Side-chain changes in a minibinder against a MarR-type protein from Cohnella

The binder covered a mostly helical surface of the target, a helix-turn-helix MarR-type domain-containing protein from Cohnella, where aromatic and aliphatic side chains lay among charged ones. The binder was a 94-residue minibinder that met this surface mainly with its first two helices. All structures were modelled, and each effect on binding was a computed judgement of the predicted interface rather than a measurement.

The target sequence was: MKADLIDTISHYFLTDVRLLRKKLFTSFPTDKIPHHLTRSNLEVLFVLFELRRTSVTDLCNRLCISRPNMTPLINKLVQHDWVERQTSSEDRRVIQIAITTKGDQFCKEIHELLLSQIKLRLESLETEDLIELKRCMDSLKSIAKKISW

The starting binder, which served as the first lead, was: MSEEERERRRRELERELSRLQTIVRQALRELAEKAGKDDDEYLLDFFNFRWGVRQALEEGGSPEAAIRFVRAAIAAIRAEAEALGLELEALKKV

Modelled complex:
Amino acid sequence: MKADLIDTISHYFLTDVRLLRKKLFTSFPTDKIPHHLTRSNLEVLFVLFELRRTSVTDLCNRLCISRPNMTPLINKLVQHDWVERQTSSEDRRVIQIAITTKGDQFCKEIHELLLSQIKLRLESLETEDLIELKRCMDSLKSIAKKISW
Amino acid sequence: MSEEERERRRRELERELSRLQTIVRQALRELAEKAGKDDDEYLLDFFNFRWGVRQALEEGGSPEAAIRFVRAAIAAIRAEAEALGLELEALKKV
Repeated sequence: MKADLIDTISHYFLTDVRLLRKKLFTSFPTDKIPHHLTRSNLEVLFVLFELRRTSVTDLCNRLCISRPNMTPLINKLVQHDWVERQTSSEDRRVIQIAITTKGDQFCKEIHELLLSQIKLRLESLETEDLIELKRCMDSLKSIAKKISW
Repeated sequence: MSEEERERRRRELERELSRLQTIVRQALRELAEKAGKDDDEYLLDFFNFRWGVRQALEEGGSPEAAIRFVRAAIAAIRAEAEALGLELEALKKV
């Protein structure tokens, strides 16, 4: 019965899928963050990781942080060589804030640490279970494309 | 379609992508507040979202791929909120 399947699958998403995610992830690796950088510093860094470069005004708008509060956040990131100030080639009056190679590499290292946590958990599974898990994930990806959003 | 029409379409999609990303950030902050998540849990969600958007743009080479990713992220946030019995004001804008 379609209604019974929908109910069963809904419960799997609320319970079993959620539990699996918790088993695969531990936490954000805050021990890798310099002790003088705050949550707001990291929010700025992660926006710049996505955008690569943007204006101070755009950062303020995207993060809903006033310019007086944004300036110290940027200064701290510049002091750590994770971002830098650049002049815009289109308008020299506009200061762009760009992620540096060092800041970009830091974000990539965070991603690798998160992946390694997942990989370590998956190593406890036998090869046959991993094959079945991949089959299930491939099927889920295919079906998810059919779900209207 | 002319090159001018293609560029207008691209700018329109980029504006929509930016709007949806703002909604996601607001929803993640609201979810963290209402669910009692600490900064580490919020930062994990925020980082994964930003990583995902960058990957979608790089792999798809277009705002359409990133918009699909962001809409999937919105659905995931809505499902988590529903499981916790929470309503997120930010998601009413979608």

The first variant put leucine in place of Phe47 and lysine in place of Glu58, both on the binder's second helix, and it ranked far lower. The model could not place it reliably on the target. Phe47 had sat among the target's Phe28, Phe46, Cys107, Ile110, His111 and Leu114, while Glu58 had formed a salt bridge with the target's Arg52. A smaller side chain in that hydrophobic pocket and a charge reversal beside the arginine were both plausible causes.

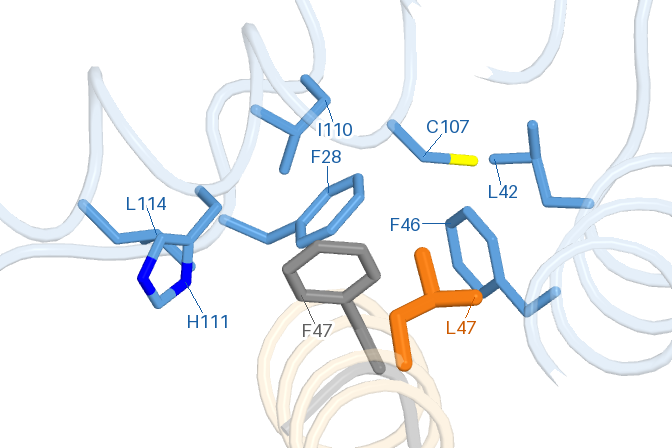
Leucine in place of binder Phe47, laid onto the earlier design's pose near target Phe28, Phe46 and His111, with the old side chain gray, the new one orange and target residues blue. Dashes in these pictures mark polar contacts in a single prediction; the text counts only contacts that most of the models share.

Valine in place of Phe46 on the binder's second helix, with alanine in place of Glu80, came out ahead in the prediction. The binder's phenylalanine had rested against the target's Glu43, Phe46 and Val47, whereas valine only grazed the first two. Position 80 gave up a faint contact with the target's Arg18. Binder Leu43 now reached target Phe46, and the salt bridge to target Arg39 passed from binder Asp39 to Asp40. Removing bulk may have let the helix settle better, though neither substitution was tested alone. Both were carried forward in the current lead.

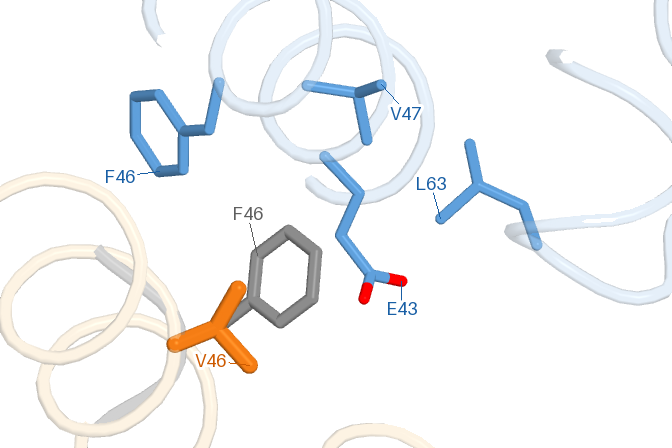
Valine in place of binder Phe46, with target Glu43, Phe46 and Val47.

With phenylalanine in place of Arg54 on the second helix, predicted binding was reduced. The arginine had formed a salt bridge with the target's Asp104 and a hydrogen bond to the backbone of its Phe49, while also touching Phe49 and Glu50. The new ring kept only the contact with Phe49. Those polar bonds were apparently worth the cost of holding a positive charge near the target's Arg52 and Lys108.

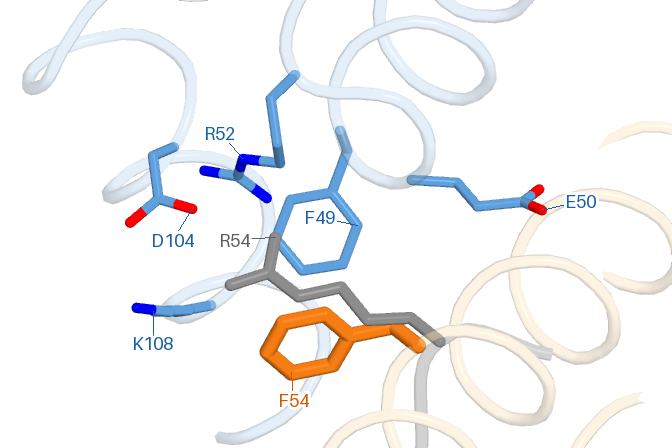
Phenylalanine in place of binder Arg54, with target Phe49, Glu50 and Asp104.

A variant with valine in place of both Leu43 and Leu44, neighbours on the second helix, underperformed badly in silico. Position 43 lost the target's Leu42, position 44 lost its Leu114, and binder Phe47 slipped away from target Phe28. Valine is shorter than leucine and less favorable in a helix, so lost reach and poorer helix stability could both have contributed.

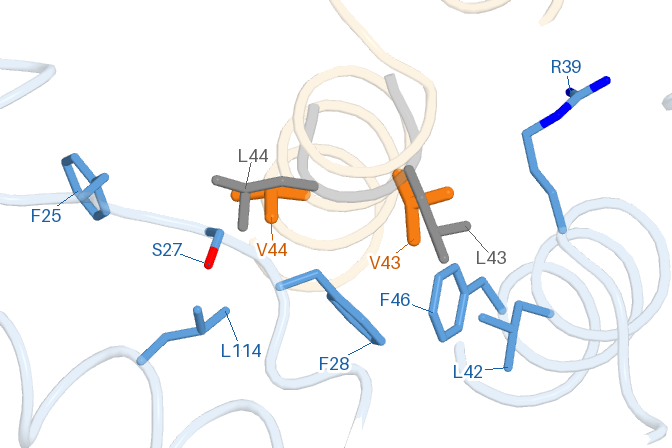
Valines in place of binder Leu43 and Leu44, with target Phe28, Leu42 and Leu114.

Aspartate in place of Thr22 on the first helix, together with tyrosine in place of Val46, fell far behind in the prediction. Like the threonine, the aspartate only brushed the target's Arg62, and it also skimmed Cys64. Tyrosine restored fuller contact with target Glu43 and Phe46, but binder Arg25 and Asp40 lost their salt bridges to target Glu43 and Arg39, the latter pairing with binder Asp39 again. A large ring at 46 may have disturbed its neighbours, although the aspartate could have shared the blame.

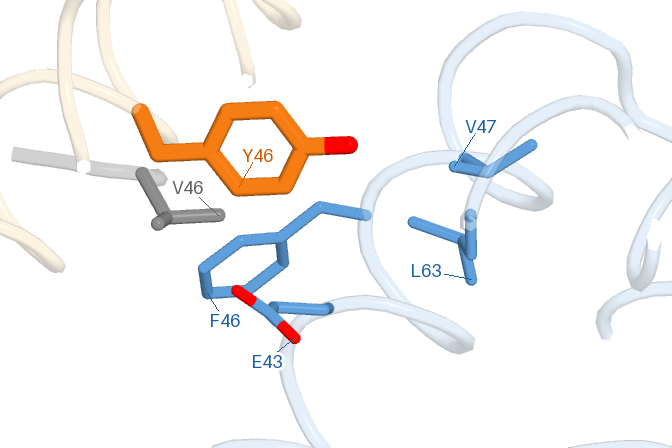
Tyrosine in place of binder Val46, with target Glu43, Phe46 and Val47.

Histidine in place of Tyr42 and lysine in place of Arg50, both on the second helix, also ranked much lower. Tyr42 had lain against the target's Glu43 and hydrogen-bonded to it, while the shorter histidine hardly reached it. Lysine kept the salt bridge with target Glu50 and the contact with target Phe46. Binder Arg25 again lost its bridge to Glu43, so weakened bonding around that glutamate was a reasonable suspect, though the lysine could not be cleared.

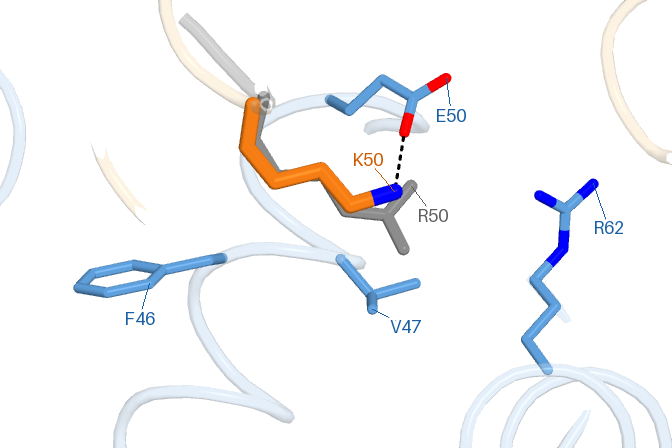
Lysine in place of binder Arg50, with target Phe46, Val47 and Glu50.

Tyrosine in place of Arg25 on the first helix and proline in place of Asp39 on the second improved predicted binding. The tyrosine exchanged a salt bridge with the target's Glu43 for a hydrogen bond and close contact, and it stayed against target Leu63. Binder Arg29 took over the hydrogen bond to the Leu63 backbone. Proline touched target Arg39 as the aspartate had, and it may have steadied the start of its helix, where proline is often comfortable. The pair joined the current lead, with the credit undivided.

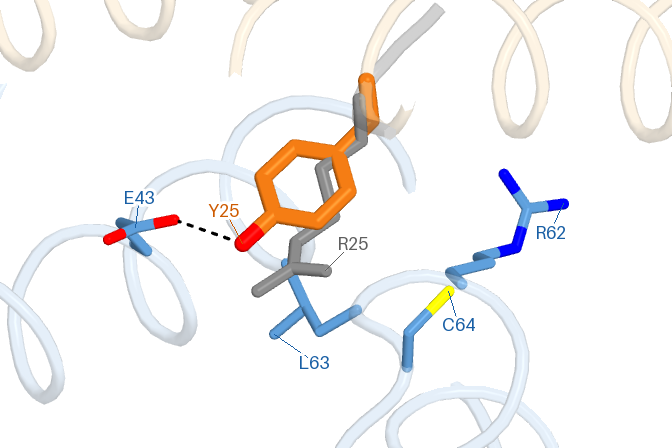
Tyrosine in place of binder Arg25, with target Glu43, Arg62 and Leu63.

The variant with glutamate in place of Arg50 and glutamine in place of Arg68 ranked lower. Position 68, on the third helix, had no lasting contact with the target in either form. At position 50, contact with the target's Phe46 and Val47 survived, but the salt bridge with target Glu50 became a meeting of two negative charges. That repulsion was the likeliest explanation.

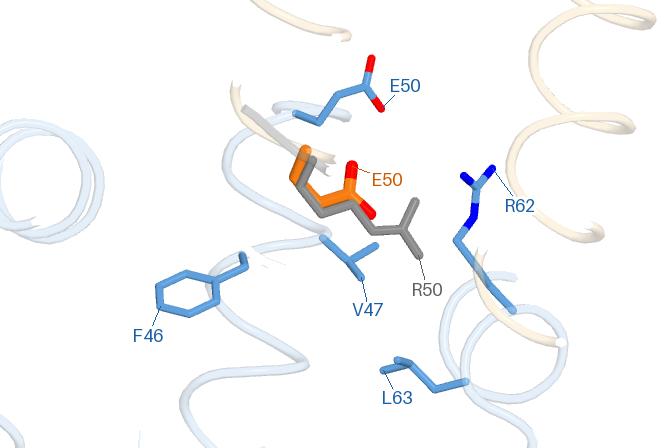
Glutamate in place of binder Arg50, with target Phe46, Glu50 and Arg62.

Leucine in place of Phe47, this time with glutamate in place of Val53, came out far behind in the prediction. Once more, no dependable bound arrangement emerged. Val53 had touched the target's Glu50, so an acid there risked repulsion. Still, both variants with leucine at 47 had ended this way, which suggested that the pocket needed the larger aromatic ring, even though that substitution was never isolated.

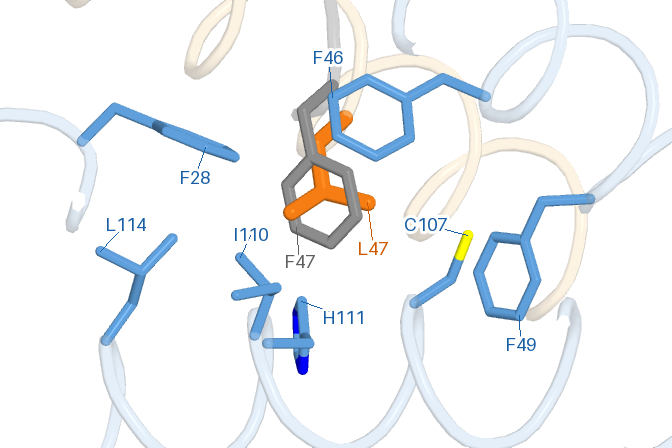
Leucine in place of binder Phe47, with target Phe28, Phe46, Ile110 and His111.

Histidine in place of Gln21 on the first helix, with valine in place of Leu44, sharply reduced predicted binding. Histidine preserved the hydrogen bond to the target's Glu50. Valine still touched target Phe28 and Leu114 but no longer reached Phe25 or Ser27, and binder Asp40 and Phe47 lost their contacts with Phe28. The visible losses clustered around position 44, hinting that the shorter side chain mattered more than the histidine.

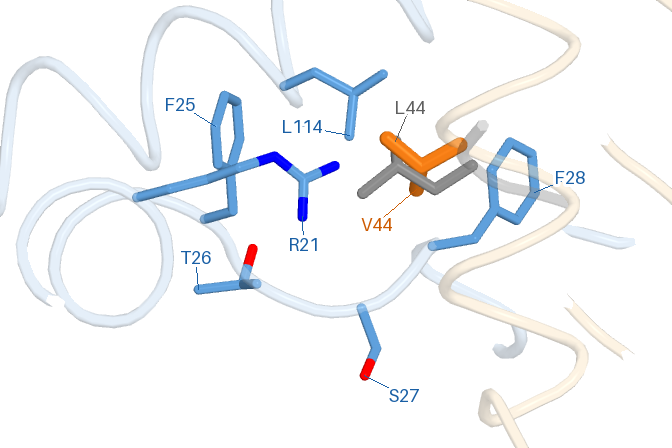
Valine in place of binder Leu44, with target Phe25, Ser27, Phe28 and Leu114.

Alanine in place of Arg50, on its own, outperformed the current lead in silico and was carried forward. It gave up the salt bridge with the target's Glu50, but it touched that residue and target Phe46, and it removed a positive charge from beside target Arg62. Binder Tyr25 shifted from target Glu43 and Leu63 to lie against Val47 and hydrogen-bond to Glu50, while binder Thr22 came up against Arg62. Since the variants with lysine or glutamate here had both fallen behind, small size probably helped, leaving room for the first helix to fit.

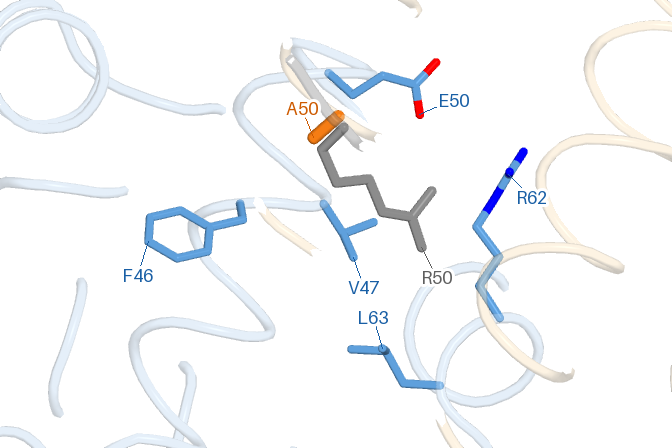
Alanine in place of binder Arg50, with target Phe46, Glu50 and Arg62.

Valine in place of Leu43 and glutamate in place of Trp51 ranked far lower. The valine kept most of the leucine's partners but lost the target's Glu43. Trp51, on the second helix, had spanned target Phe49, Lys108 and His111, and the glutamate no longer touched the lysine. Binder Arg54 and Glu58 also lost their salt bridges to target Asp104 and Arg52. Replacing a broad ring with an acid may have loosened this end of the interface, but the valine could also have contributed.

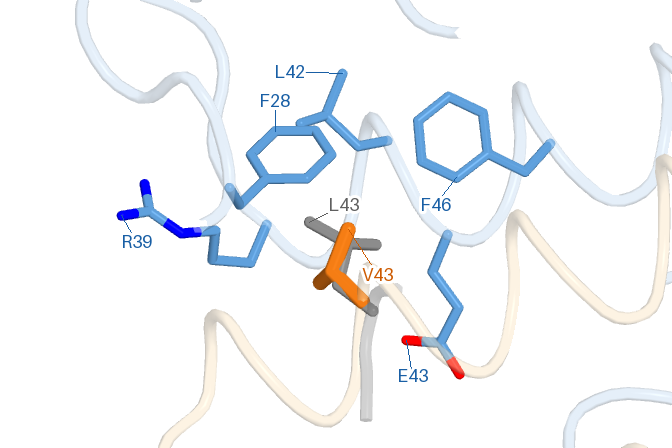
Valine in place of binder Leu43, with target Phe28, Arg39, Leu42, Glu43 and Phe46.

Phenylalanine in place of Leu43 and alanine in place of Leu44 underperformed by a wide margin in silico. The ring touched only the target's Arg39 and Glu43, losing the hydrophobic partners Phe28, Leu42 and Phe46. Alanine lost target Leu114 and merely grazed Phe25. Both positions thus seemed to have withdrawn from the nonpolar surface.

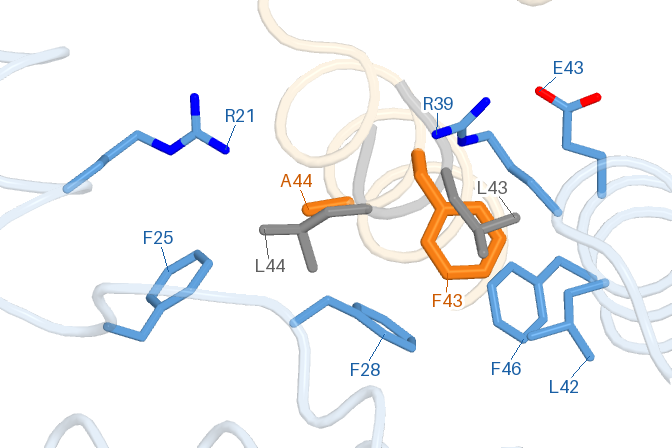
Phenylalanine and alanine in place of binder Leu43 and Leu44, with target Phe25, Phe28, Arg39 and Glu43.

Tyrosine in place of Leu43, with no other substitution, greatly reduced predicted binding. Like phenylalanine, it met the target's Arg39 and Glu43 and missed Phe28, Leu42 and Phe46, and binder Glu58 lost its bridge to target Arg52. A change at 43 was therefore enough by itself. Together with the valine variants, this suggested a site matched to leucine's shape, with rings too bulky and valine too short.

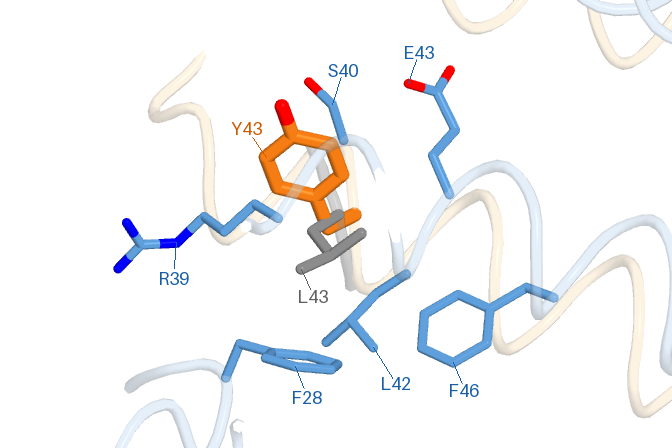
Tyrosine in place of binder Leu43, with target Phe28, Arg39, Leu42, Glu43 and Phe46.

Glutamate in place of Arg9 and valine in place of Thr22, both on the first helix, left predicted binding essentially unchanged. Position 9 stayed clear of the target. Valine kept the contact with target Arg62 but lacked threonine's hydrogen bond to it, while binder Gln26 gained one to target Asn61. The threonine's hydroxyl appeared dispensable, and the current lead was retained.

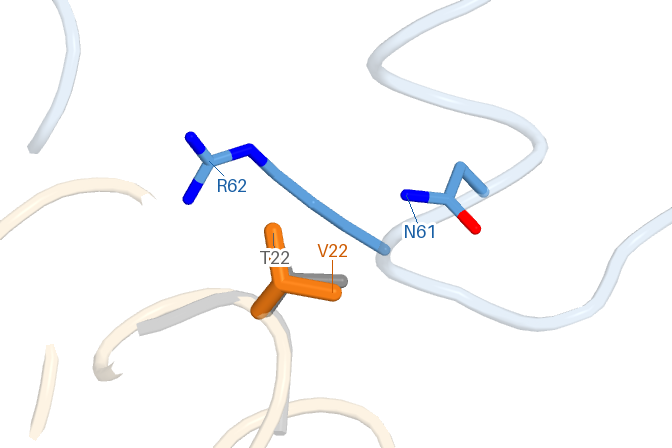
Valine in place of binder Thr22, with target Asn61 and Arg62.

Glutamine in place of Glu58 and lysine in place of Arg68 ranked about level with the current lead and were not adopted. Glutamine lost the salt bridge with the target's Arg52, and lysine lost a faint contact with its Trp149. Binder Glu41 gained a bridge to target Arg18. The bridge at 58 was apparently either minor or easily compensated.

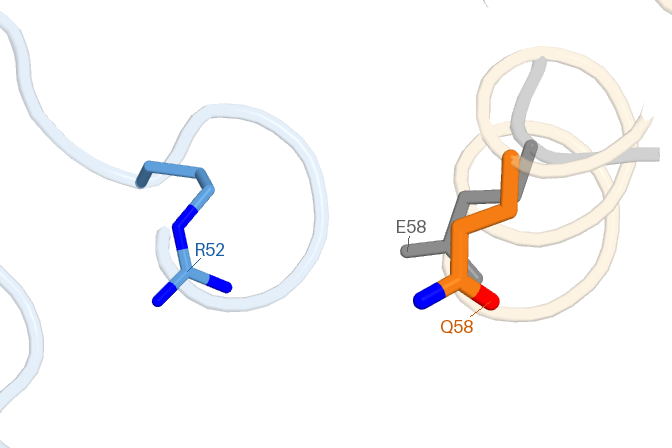
Glutamine in place of binder Glu58, with target Arg52.

The best design overall was the variant that introduced Ala50, which also carried Tyr25, Pro39, Val46 and Ala80. It ranked far above the starting binder, with a confidently predicted interface. Its sequence was: MSEEERERRRRELERELSRLQTIVYQALRELAEKAGKDPDEYLLDVFNFAWGVRQALEEGGSPEAAIRFVRAAIAAIRAAAEALGLELEALKKV

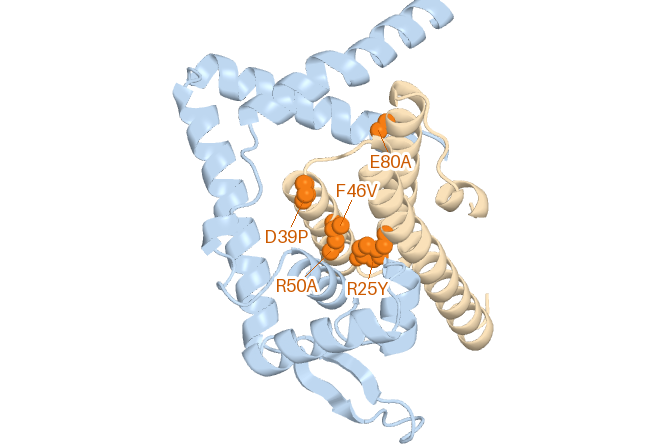
The final complex, with the target pale blue, the binder pale orange and the side chains that differ from the start as orange spheres.

The predictions favored a hydrophobic core on the binder's second helix. It consisted of leucine at 43 against the target's Phe28, Leu42 and Phe46, leucine at 44 reaching Leu114, phenylalanine at 47 among Phe46, Cys107, Ile110, His111 and Leu114, and tryptophan at 51 across Phe49, Lys108 and His111. Beside that core they favored small side chains, alanine at 50 and probably valine at 46. The preferred polar partners were binder Arg54 for target Asp104 and the Phe49 backbone, Tyr42 for target Glu43, and Tyr25 for target Glu50. Position 22 tolerated valine, and position 58 tolerated glutamine.

The changes to avoid, as far as these predictions went, were a ring at 43, phenylalanine at 54, shorter side chains at 43, 44, 47 or 51, and an acid facing the target's Glu50. Only the first two were shown by single substitutions, and the rest were inferred from paired ones.